# Reshaping a nanobody against Alicyclobacillus YlbF

The target is the cell fate regulator YlbF from Alicyclobacillus, possibly just one domain of it. Every structure and binding effect described here is computed, and none is measured.

Target sequence: MDRNQLLVQASELADLIAESEEAAAYREAQARLAANREASALLRQFRELREQVGEFQARKVPPLHYRHLLEQADALLSELHRIPDVQSFEMAEKRLNDLLDAVTARLSAAIAEPPQNV

Starting nanobody, numbered sequentially along its chain: QVQLQESGGGVVGPGGSLRLACAFSGRVRRVNPMAWFRQTPGEERDFVAAISRSGRSTSYGDFVEGRFTITRDNAKNTVNLQMNFLKPEDTADYYCAAEAETGLLGYSTYWGQGTQVTVSS

Modelled complex:
Amino acid sequence: MDRNQLLVQASELADLIAESEEAAAYREAQARLAANREASALLRQFRELREQVGEFQARKVPPLHYRHLLEQADALLSELHRIPDVQSFEMAEKRLNDLLDAVTARLSAAIAEPPQNV
Amino acid sequence: QVQLQESGGGVVGPGGSLRLACAFSGRVRRVNPMAWFRQTPGEERDFVAAISRSGRSTSYGDFVEGRFTITRDNAKNTVNLQMNFLKPEDTADYYCAAEAETGLLGYSTYWGQGTQVTVSS
Repeated sequence: MDRNQLLVQASELADLIAESEEAAAYREAQARLAANREASALLRQFRELREQVGEFQARKVPPLHYRHLLEQADALLSELHRIPDVQSFEMAEKRLNDLLDAVTARLSAAIAEPPQNV
Repeated sequence: QVQLQESGGGVVGPGGSLRLACAFSGRVRRVNPMAWFRQTPGEERDFVAAISRSGRSTSYGDFVEGRFTITRDNAKNTVNLQMNFLKPEDTADYYCAAEAETGLLGYSTYWGQGTQVTVSS
């Protein structure tokens, strides 16, 4: 089996993953989160604060000069975690990541074992 | 696993130039600030340069003295460091660092493995 055939098999695996229950739940949760105006507004604010914090950190500004931004980011994080659509998305994301980790683990295990015929 | 990868290091004479590049090895979500640091054996890492996500805000360590320029390409999630008028004192391992989203609300700092710059006298 050549390299191109191997990549075809990998593409078929990707299609199966995309059709999985985990991937479907992830896409549904993503769509519900995107349609949630409260969550979307808070997410935009949180991302803007993270950008500002990151810019201060990249410039090595002492944390005392932007402590108020850190406190605001923590408050927004707490508000976001109370929203059911945010909670559902985080759960769906974890389930999908667990599936992908299991796939990766199986591939790693196959490399560690000699090929065997049935 | 996604990793930061540096490239462009090498050996150059005094007054020479090198262009370092740093990129993620795979797909990443939103990438916030990116930065360069350098380290000589037995010492702590020194700050070299940083650039905001928009690319509009940059900062440099005092020793740069206008000789280096940091830029980024957000379409490729890469950062470059143009180093001009290199001195033997610039000899070091150069590391890039970046902050990127790991999930809806998660962020992590990534470090590259480093690229050696040697300025021979």

The nanobody sits against a mostly helical surface. Its CDR3 rests Leu104, Leu105 and Tyr107 on a largely hydrophobic patch, while its Glu99 and Glu101 pair with target Arg50 and Arg47. CDR1 and CDR2 offer arginines to target Glu51 and Glu93, and two framework phenylalanines lie against target Lys60. This design is the first lead, and each round is compared with the current lead.

## Round 1: E101D

In CDR3, Glu101 forms a salt bridge with target Arg47. Does E101D increase binding, decrease it or leave it unchanged?

Result: Predicted binding decreases sharply, and no reliable pose emerges. Aspartate keeps the charge but is one carbon shorter, so reach may matter here. The lead stands.

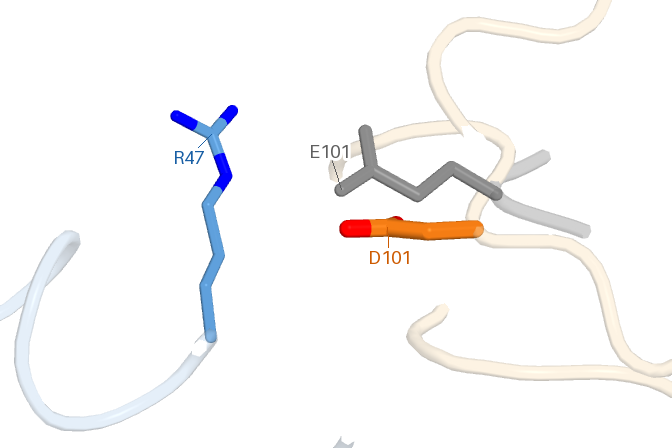
E101D overlaid on the lead's pose near target Arg47, with the old side chain gray, the new one orange and target residues blue. These views use one predicted model apiece and draw its polar contacts as dashes; the text goes by what most predictions agree on, which may be fewer bonds.

## Round 2: L105H

CDR3's Leu105 nestles against target Phe46, Leu77, Leu80 and His81. How does L105H change affinity?

Result: It probably lowers it greatly, leaving the modelled placement uncertain. A polar ring seems ill suited to these oily surroundings. Leucine stays.

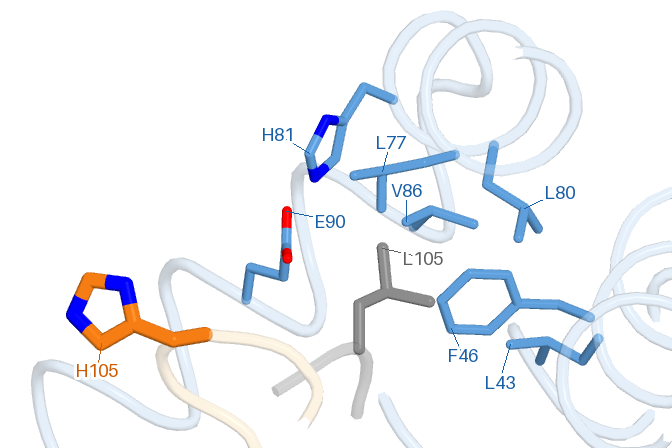
L105H overlaid on the lead's pose, among target Phe46, Leu77, Leu80 and His81.

## Round 3: Y107D

Tyr107, also in CDR3, lies against target Phe46 and Arg50. Does Y107D leave binding unchanged?

Result: No, predicted binding falls steeply, with no dependable pose. Aspartate could attract arginine, but presumably cannot replace the ring's broad packing surface. The replacement is dropped.

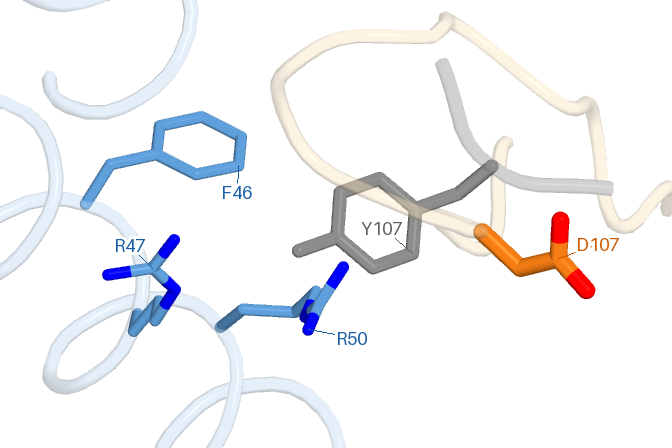
Y107D beside target Phe46, Arg47 and Arg50.

## Round 4: A50F

In CDR2, Ala50 touches target Ala58. Might A50F make this a weaker binder?

Result: Yes, it is predicted to be weaker, and its position is unresolved. Where two methyl groups meet, there may be too little room for a phenyl ring. Alanine stays.

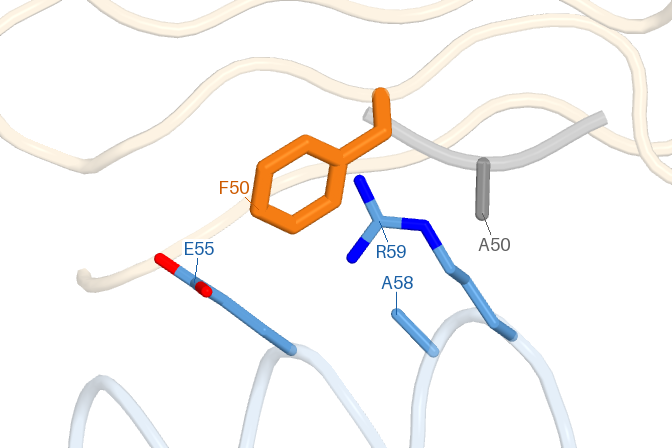
A50F near target Glu55, Ala58 and Arg59.

## Round 5: Y107Q

Y107Q puts a neutral amide where the binder's tyrosine meets target Phe46 and Arg50. Does this variant hold on more tightly?

Result: Seemingly not; its predicted grip loosens, and no trustworthy pose results. The setback is smaller than with aspartate, but again suggests that nonpolar surface matters. The lead is unchanged.

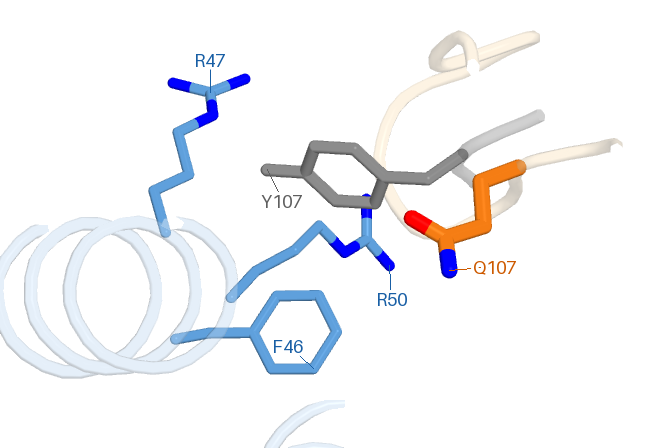
Y107Q beside target Phe46, Arg47 and Arg50.

## Round 6: G103I

CDR3's Gly103 only grazes target Glu93. Is binding with G103I increased, decreased or unchanged?

Result: It is greatly decreased in the prediction, which settles on no clear pose. A bulky, wholly nonpolar side chain may sit badly beside the glutamate. Glycine stays.

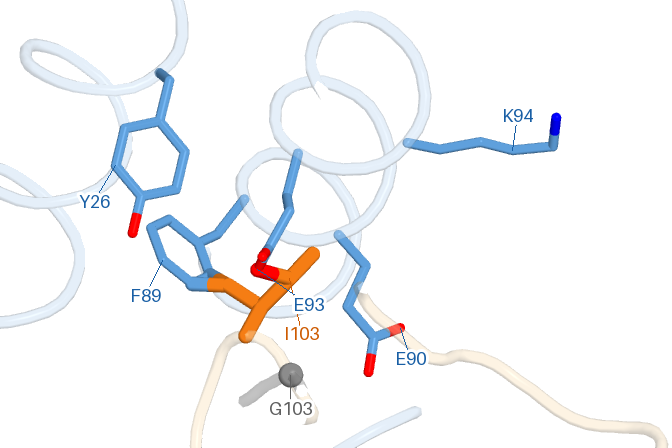
G103I near target Tyr26, Phe89, Glu90 and Glu93.

## Round 7: R30Q+G103K

CDR1's Arg30 pairs with target Glu51, close to the like charge of target Arg47, while binder Gly103 skims target Glu93. How does R30Q+G103K change affinity?

Result: It probably lowers it substantially, and the modelled pose is unreliable. The removed salt bridge, the long lysine or both could be responsible. Neither replacement is kept.

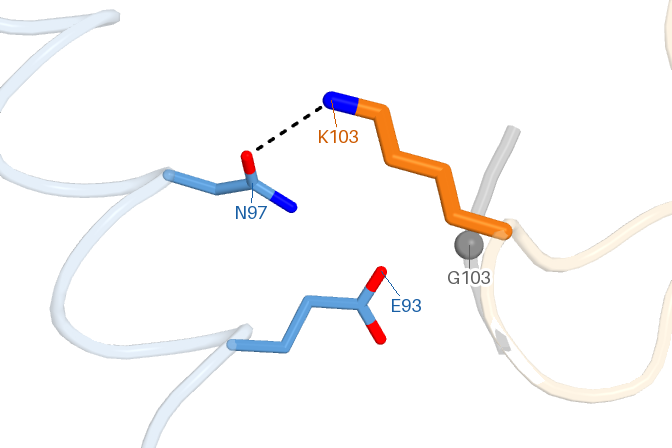
G103K near target Glu93 and Asn97.

## Round 8: E101Y

E101Y places an aromatic ring where the binder's glutamate pairs with target Arg47. Does it leave binding unchanged?

Result: No, computed binding goes down markedly, without a convincing pose. Tyrosine can stack against arginine, but that apparently does not substitute for the charge pair. The lead stands.

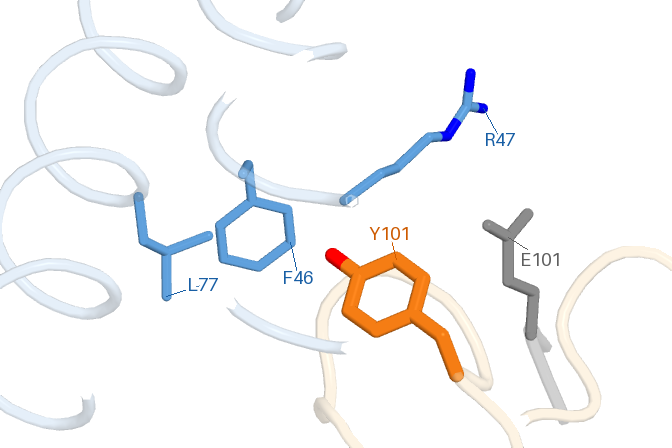
E101Y overlaid on the lead's pose, near target Phe46, Arg47 and Leu77.

## Round 9: S57R+G103N

CDR2's Ser57 hydrogen-bonds to target Arg59, and binder Gly103 has little contact with target Glu93. Could S57R+G103N weaken the binder?

Result: It is predicted to be stronger, in fact, and becomes the current lead. Binder Arg57 trades the hydrogen bond for a salt bridge with target Glu55. Binder Asn103 packs against target Glu93 and hydrogen-bonds to Asn97. Elsewhere, binder Arg29 gains target Phe89, and binder Leu105 exchanges target His81 for Leu43. Both new side chains suit their polar neighbors, so the credit cannot be divided.

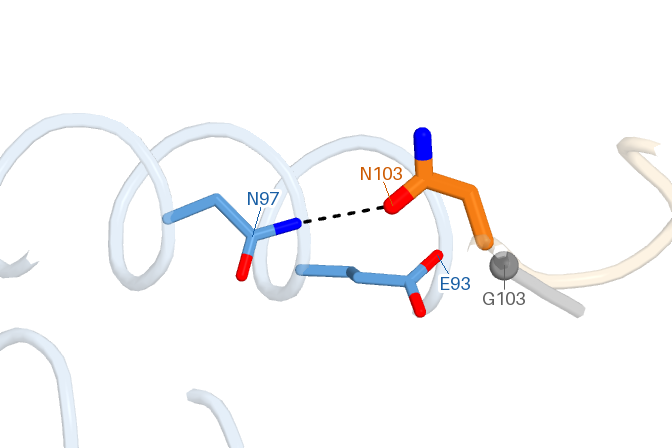
G103N beside target Glu93 and Asn97.

## Round 10: R30P

Binder Arg30 now leans on target Arg47 as well as pairing with Glu51. Does the R30P variant hold on more tightly?

Result: Seemingly not; its predicted grip is far looser and its placement uncertain. Proline removes the charge and constrains the CDR1 backbone, and either could hurt. Arginine stays.

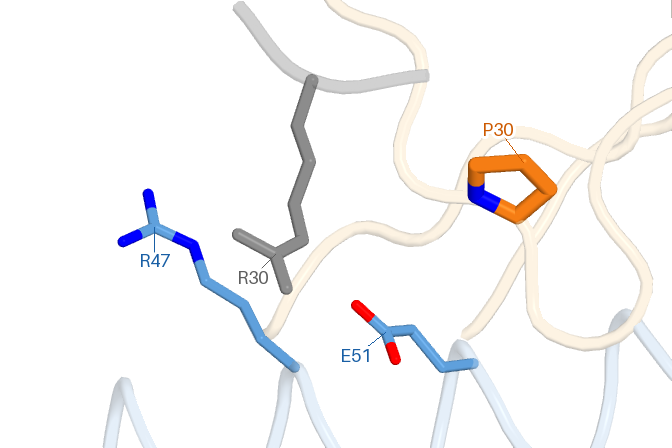
R30P overlaid on the lead's pose, near target Arg47 and Glu51.

## Round 11: E101H

Binder Glu101 still forms its salt bridge with target Arg47. Would you class binding with E101H as increased, decreased or unchanged?

Result: Decreased, by a wide predicted margin and with no firm pose. Histidine offers neither glutamate's negative charge nor its shape, which probably costs the pairing. The lead is unchanged.

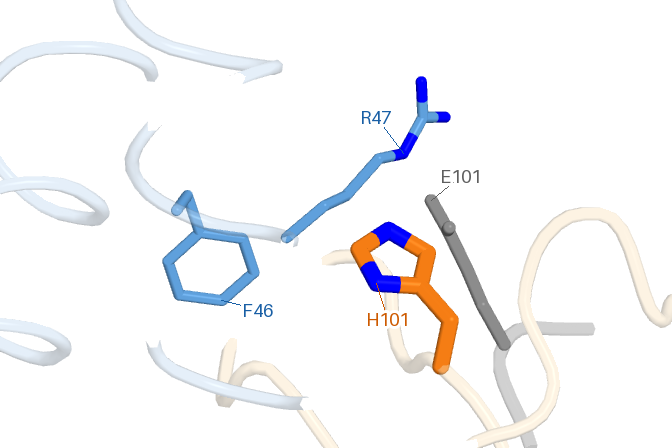
E101H overlaid on the lead's pose, near target Phe46 and Arg47.

## Round 12: R53S+N103G

CDR2's Arg53 packs and pairs with target Glu51, while binder Asn103 contacts target Glu93 and Asn97. How does R53S+N103G change affinity?

Result: It probably lowers it, so both replacements are dropped. Binder Ser53 manages a hydrogen bond to target Glu51, but that glutamate loses its salt bridges to binder positions 53 and 30. The restored glycine hardly reaches target Glu93. New framework packing on target Ala58 apparently cannot offset the combined losses.

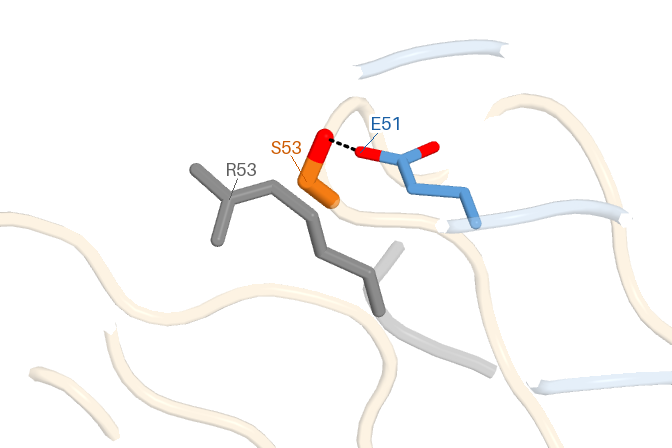
R53S beside target Glu51.

## Round 13: N103T

The binder's Asn103 rests on target Glu93 and hydrogen-bonds to Asn97. Does N103T leave binding unchanged?

Result: No, predicted binding goes up, and this becomes the current lead. Threonine keeps the packing but gives up the hydrogen bond, which thus seems dispensable. Binder Leu105 returns from target Leu43 to His81, and framework Phe47 gains target Arg59. A compact polar residue may help the loop settle, though the contacts do not fully explain the gain.

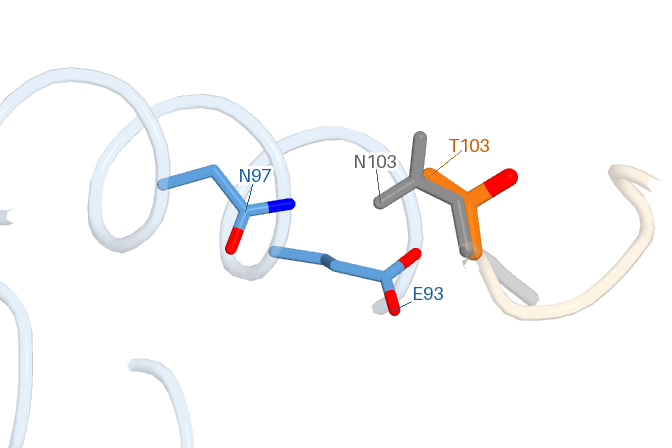
N103T beside target Glu93 and Asn97.

## Round 14: S52N+Y107I

CDR2's Ser52 now just brushes target Glu55, and binder Tyr107 covers target Phe46 and Arg50. Might S52N+Y107I give a weaker binder?

Result: Yes, a weaker one is predicted, and the lead stands. Both new residues keep their predecessors' partners, so the contacts offer little explanation. Isoleucine may cover less surface than the ring, and binder Arg57 now approaches the like-charged target Arg59, but neither replacement can be singled out.

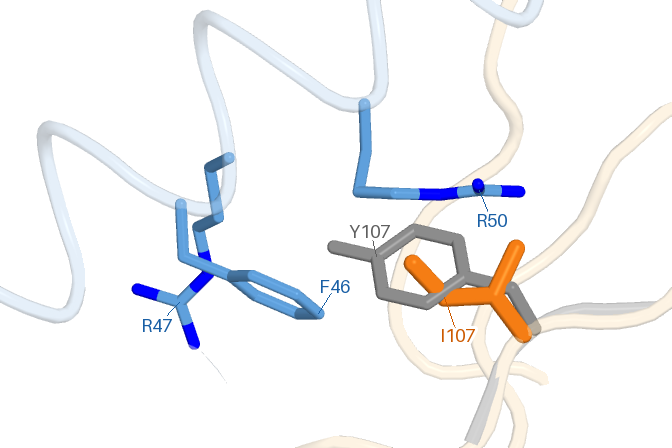
Y107I beside target Phe46, Arg47 and Arg50.

## Round 15: P33V

In CDR1, Pro33 lies against target Gly54 and Glu55. Does the P33V variant hold on more tightly?

Result: Seemingly yes, with a large predicted gain, making it the current lead. Valine keeps both contacts and adds target Ala58. Its branched side chain plausibly fills the shallow space that glycine and alanine leave on the helix, and removing proline may also relax the backbone.

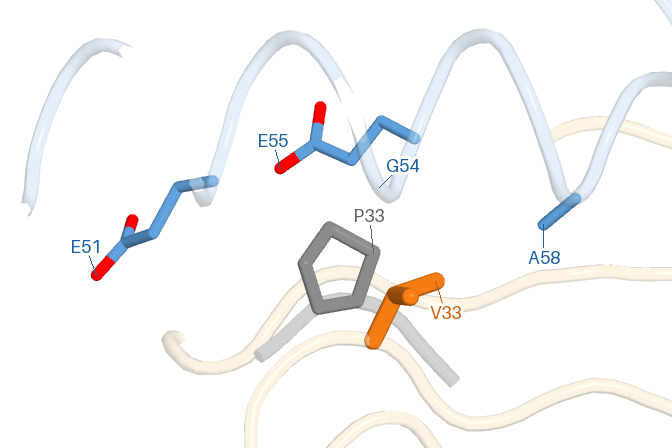
P33V against target Glu51, Gly54, Glu55 and Ala58.

## Round 16: N32K+L104N

CDR1's Asn32 scarcely meets target Glu51. CDR3's Leu104 packs among target Leu33, Leu43 and Phe89, its backbone hydrogen-bonding to Glu93. Does N32K+L104N increase binding, decrease it or leave it unchanged?

Result: Predicted binding decreases severely, and no credible pose emerges. A polar amide in the hydrophobic pocket is a plausible cause, although the lysine may contribute. Neither is kept.

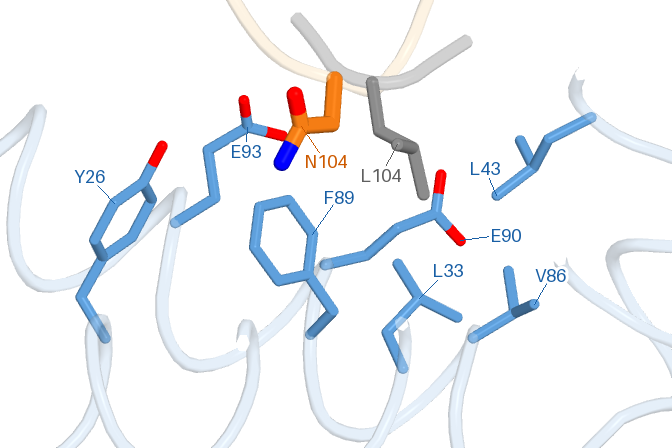
L104N overlaid on the lead's pose, among target Leu33, Leu43, Phe89 and Glu93.

## Round 17: L104A+L105F

Binder Leu104 contacts target Leu33, Leu43, Phe89 and Glu93, while its neighbor Leu105 meets target Phe46, Leu77, Leu80 and His81. How does L104A+L105F change affinity?

Result: It probably lowers it, so the leucines stay. Binder Ala104 retains target Phe89 and the backbone hydrogen bond but loses both target leucines. Binder Phe105 trades target Leu80 and His81 for Leu43, Val86 and Glu90, and binder Thr103 loses its packing. The patch seems to care about shape as well as hydrophobicity.

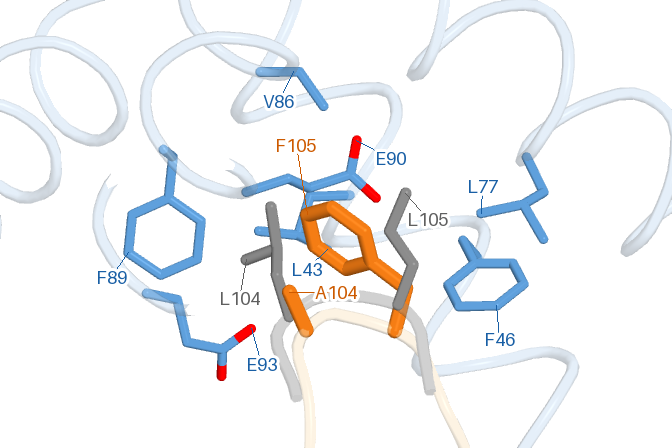
L104A+L105F among target Leu43, Phe46, Leu77, Val86 and Phe89.

## Round 18: R29L+E101D

CDR1's Arg29 pairs with target Glu93, hydrogen-bonds to Tyr26 and packs on Phe89, close to the like charge of Arg47. Binder Glu101 pairs with that same target arginine. Does R29L+E101D leave binding unchanged?

Result: No, predicted binding drops heavily, and the lead stands. Binder Leu29 only grazes target Tyr26 and Glu93, while binder Asp101 switches to target Arg50. Both salt bridges to target Glu51 also vanish, suggesting a wider disturbance. E101D fared badly alone, so the leucine's share is unclear.

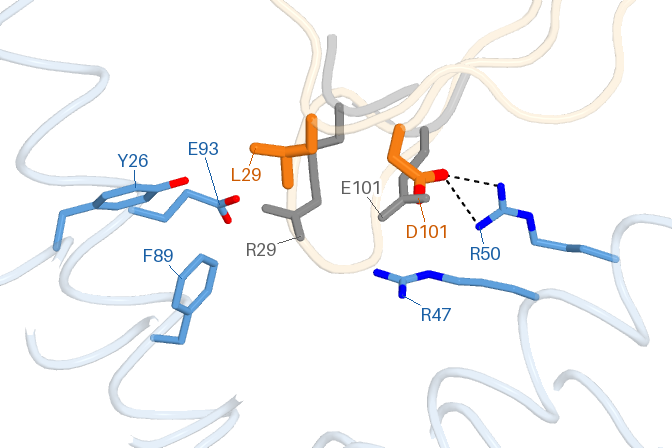
R29L+E101D near target Tyr26, Arg47, Arg50, Phe89 and Glu93.

## The final design

The best design carries P33V+S57R+G103T. It is predicted to bind far better than the starting nanobody, with a confidently modelled interface.

Final sequence: QVQLQESGGGVVGPGGSLRLACAFSGRVRRVNVMAWFRQTPGEERDFVAAISRSGRRTSYGDFVEGRFTITRDNAKNTVNLQMNFLKPEDTADYYCAAEAETTLLGYSTYWGQGTQVTVSS

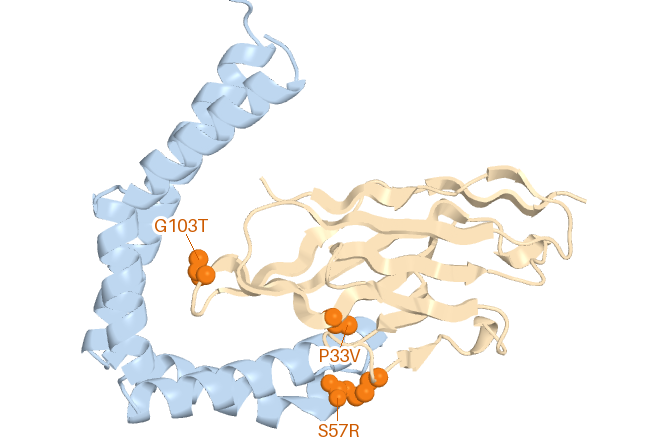
The final complex, with the target pale blue, the binder pale orange and side chains that differ from the start as orange spheres.

## What this target wants from a binder

The predictions favor a hydrophobic CDR3 anchor. Leucines at binder positions 104 and 105 fill the patch around target Leu43, Phe46, Leu77 and Phe89, and tyrosine at 107 covers target Phe46 and Arg50.

Around that anchor, they favor matched charges, especially a full-length glutamate at binder position 101 for target Arg47. The best model also has binder arginines at 30 and 53 for target Glu51, at 29 for Glu93 and at 57 for Glu55, though only position 30 was changed alone. Its Glu99 pairs with target Arg50 and its Arg27 with target Asp101, both untested.

In the shallow spots, the predictions favor modest side chains: valine at binder position 33, the clearest single gain, threonine at 103 and alanine at 50. They disfavor polar replacements in the anchor, a large ring at 50, isoleucine at 103, proline at 30, and shortening or neutralizing the glutamate at 101.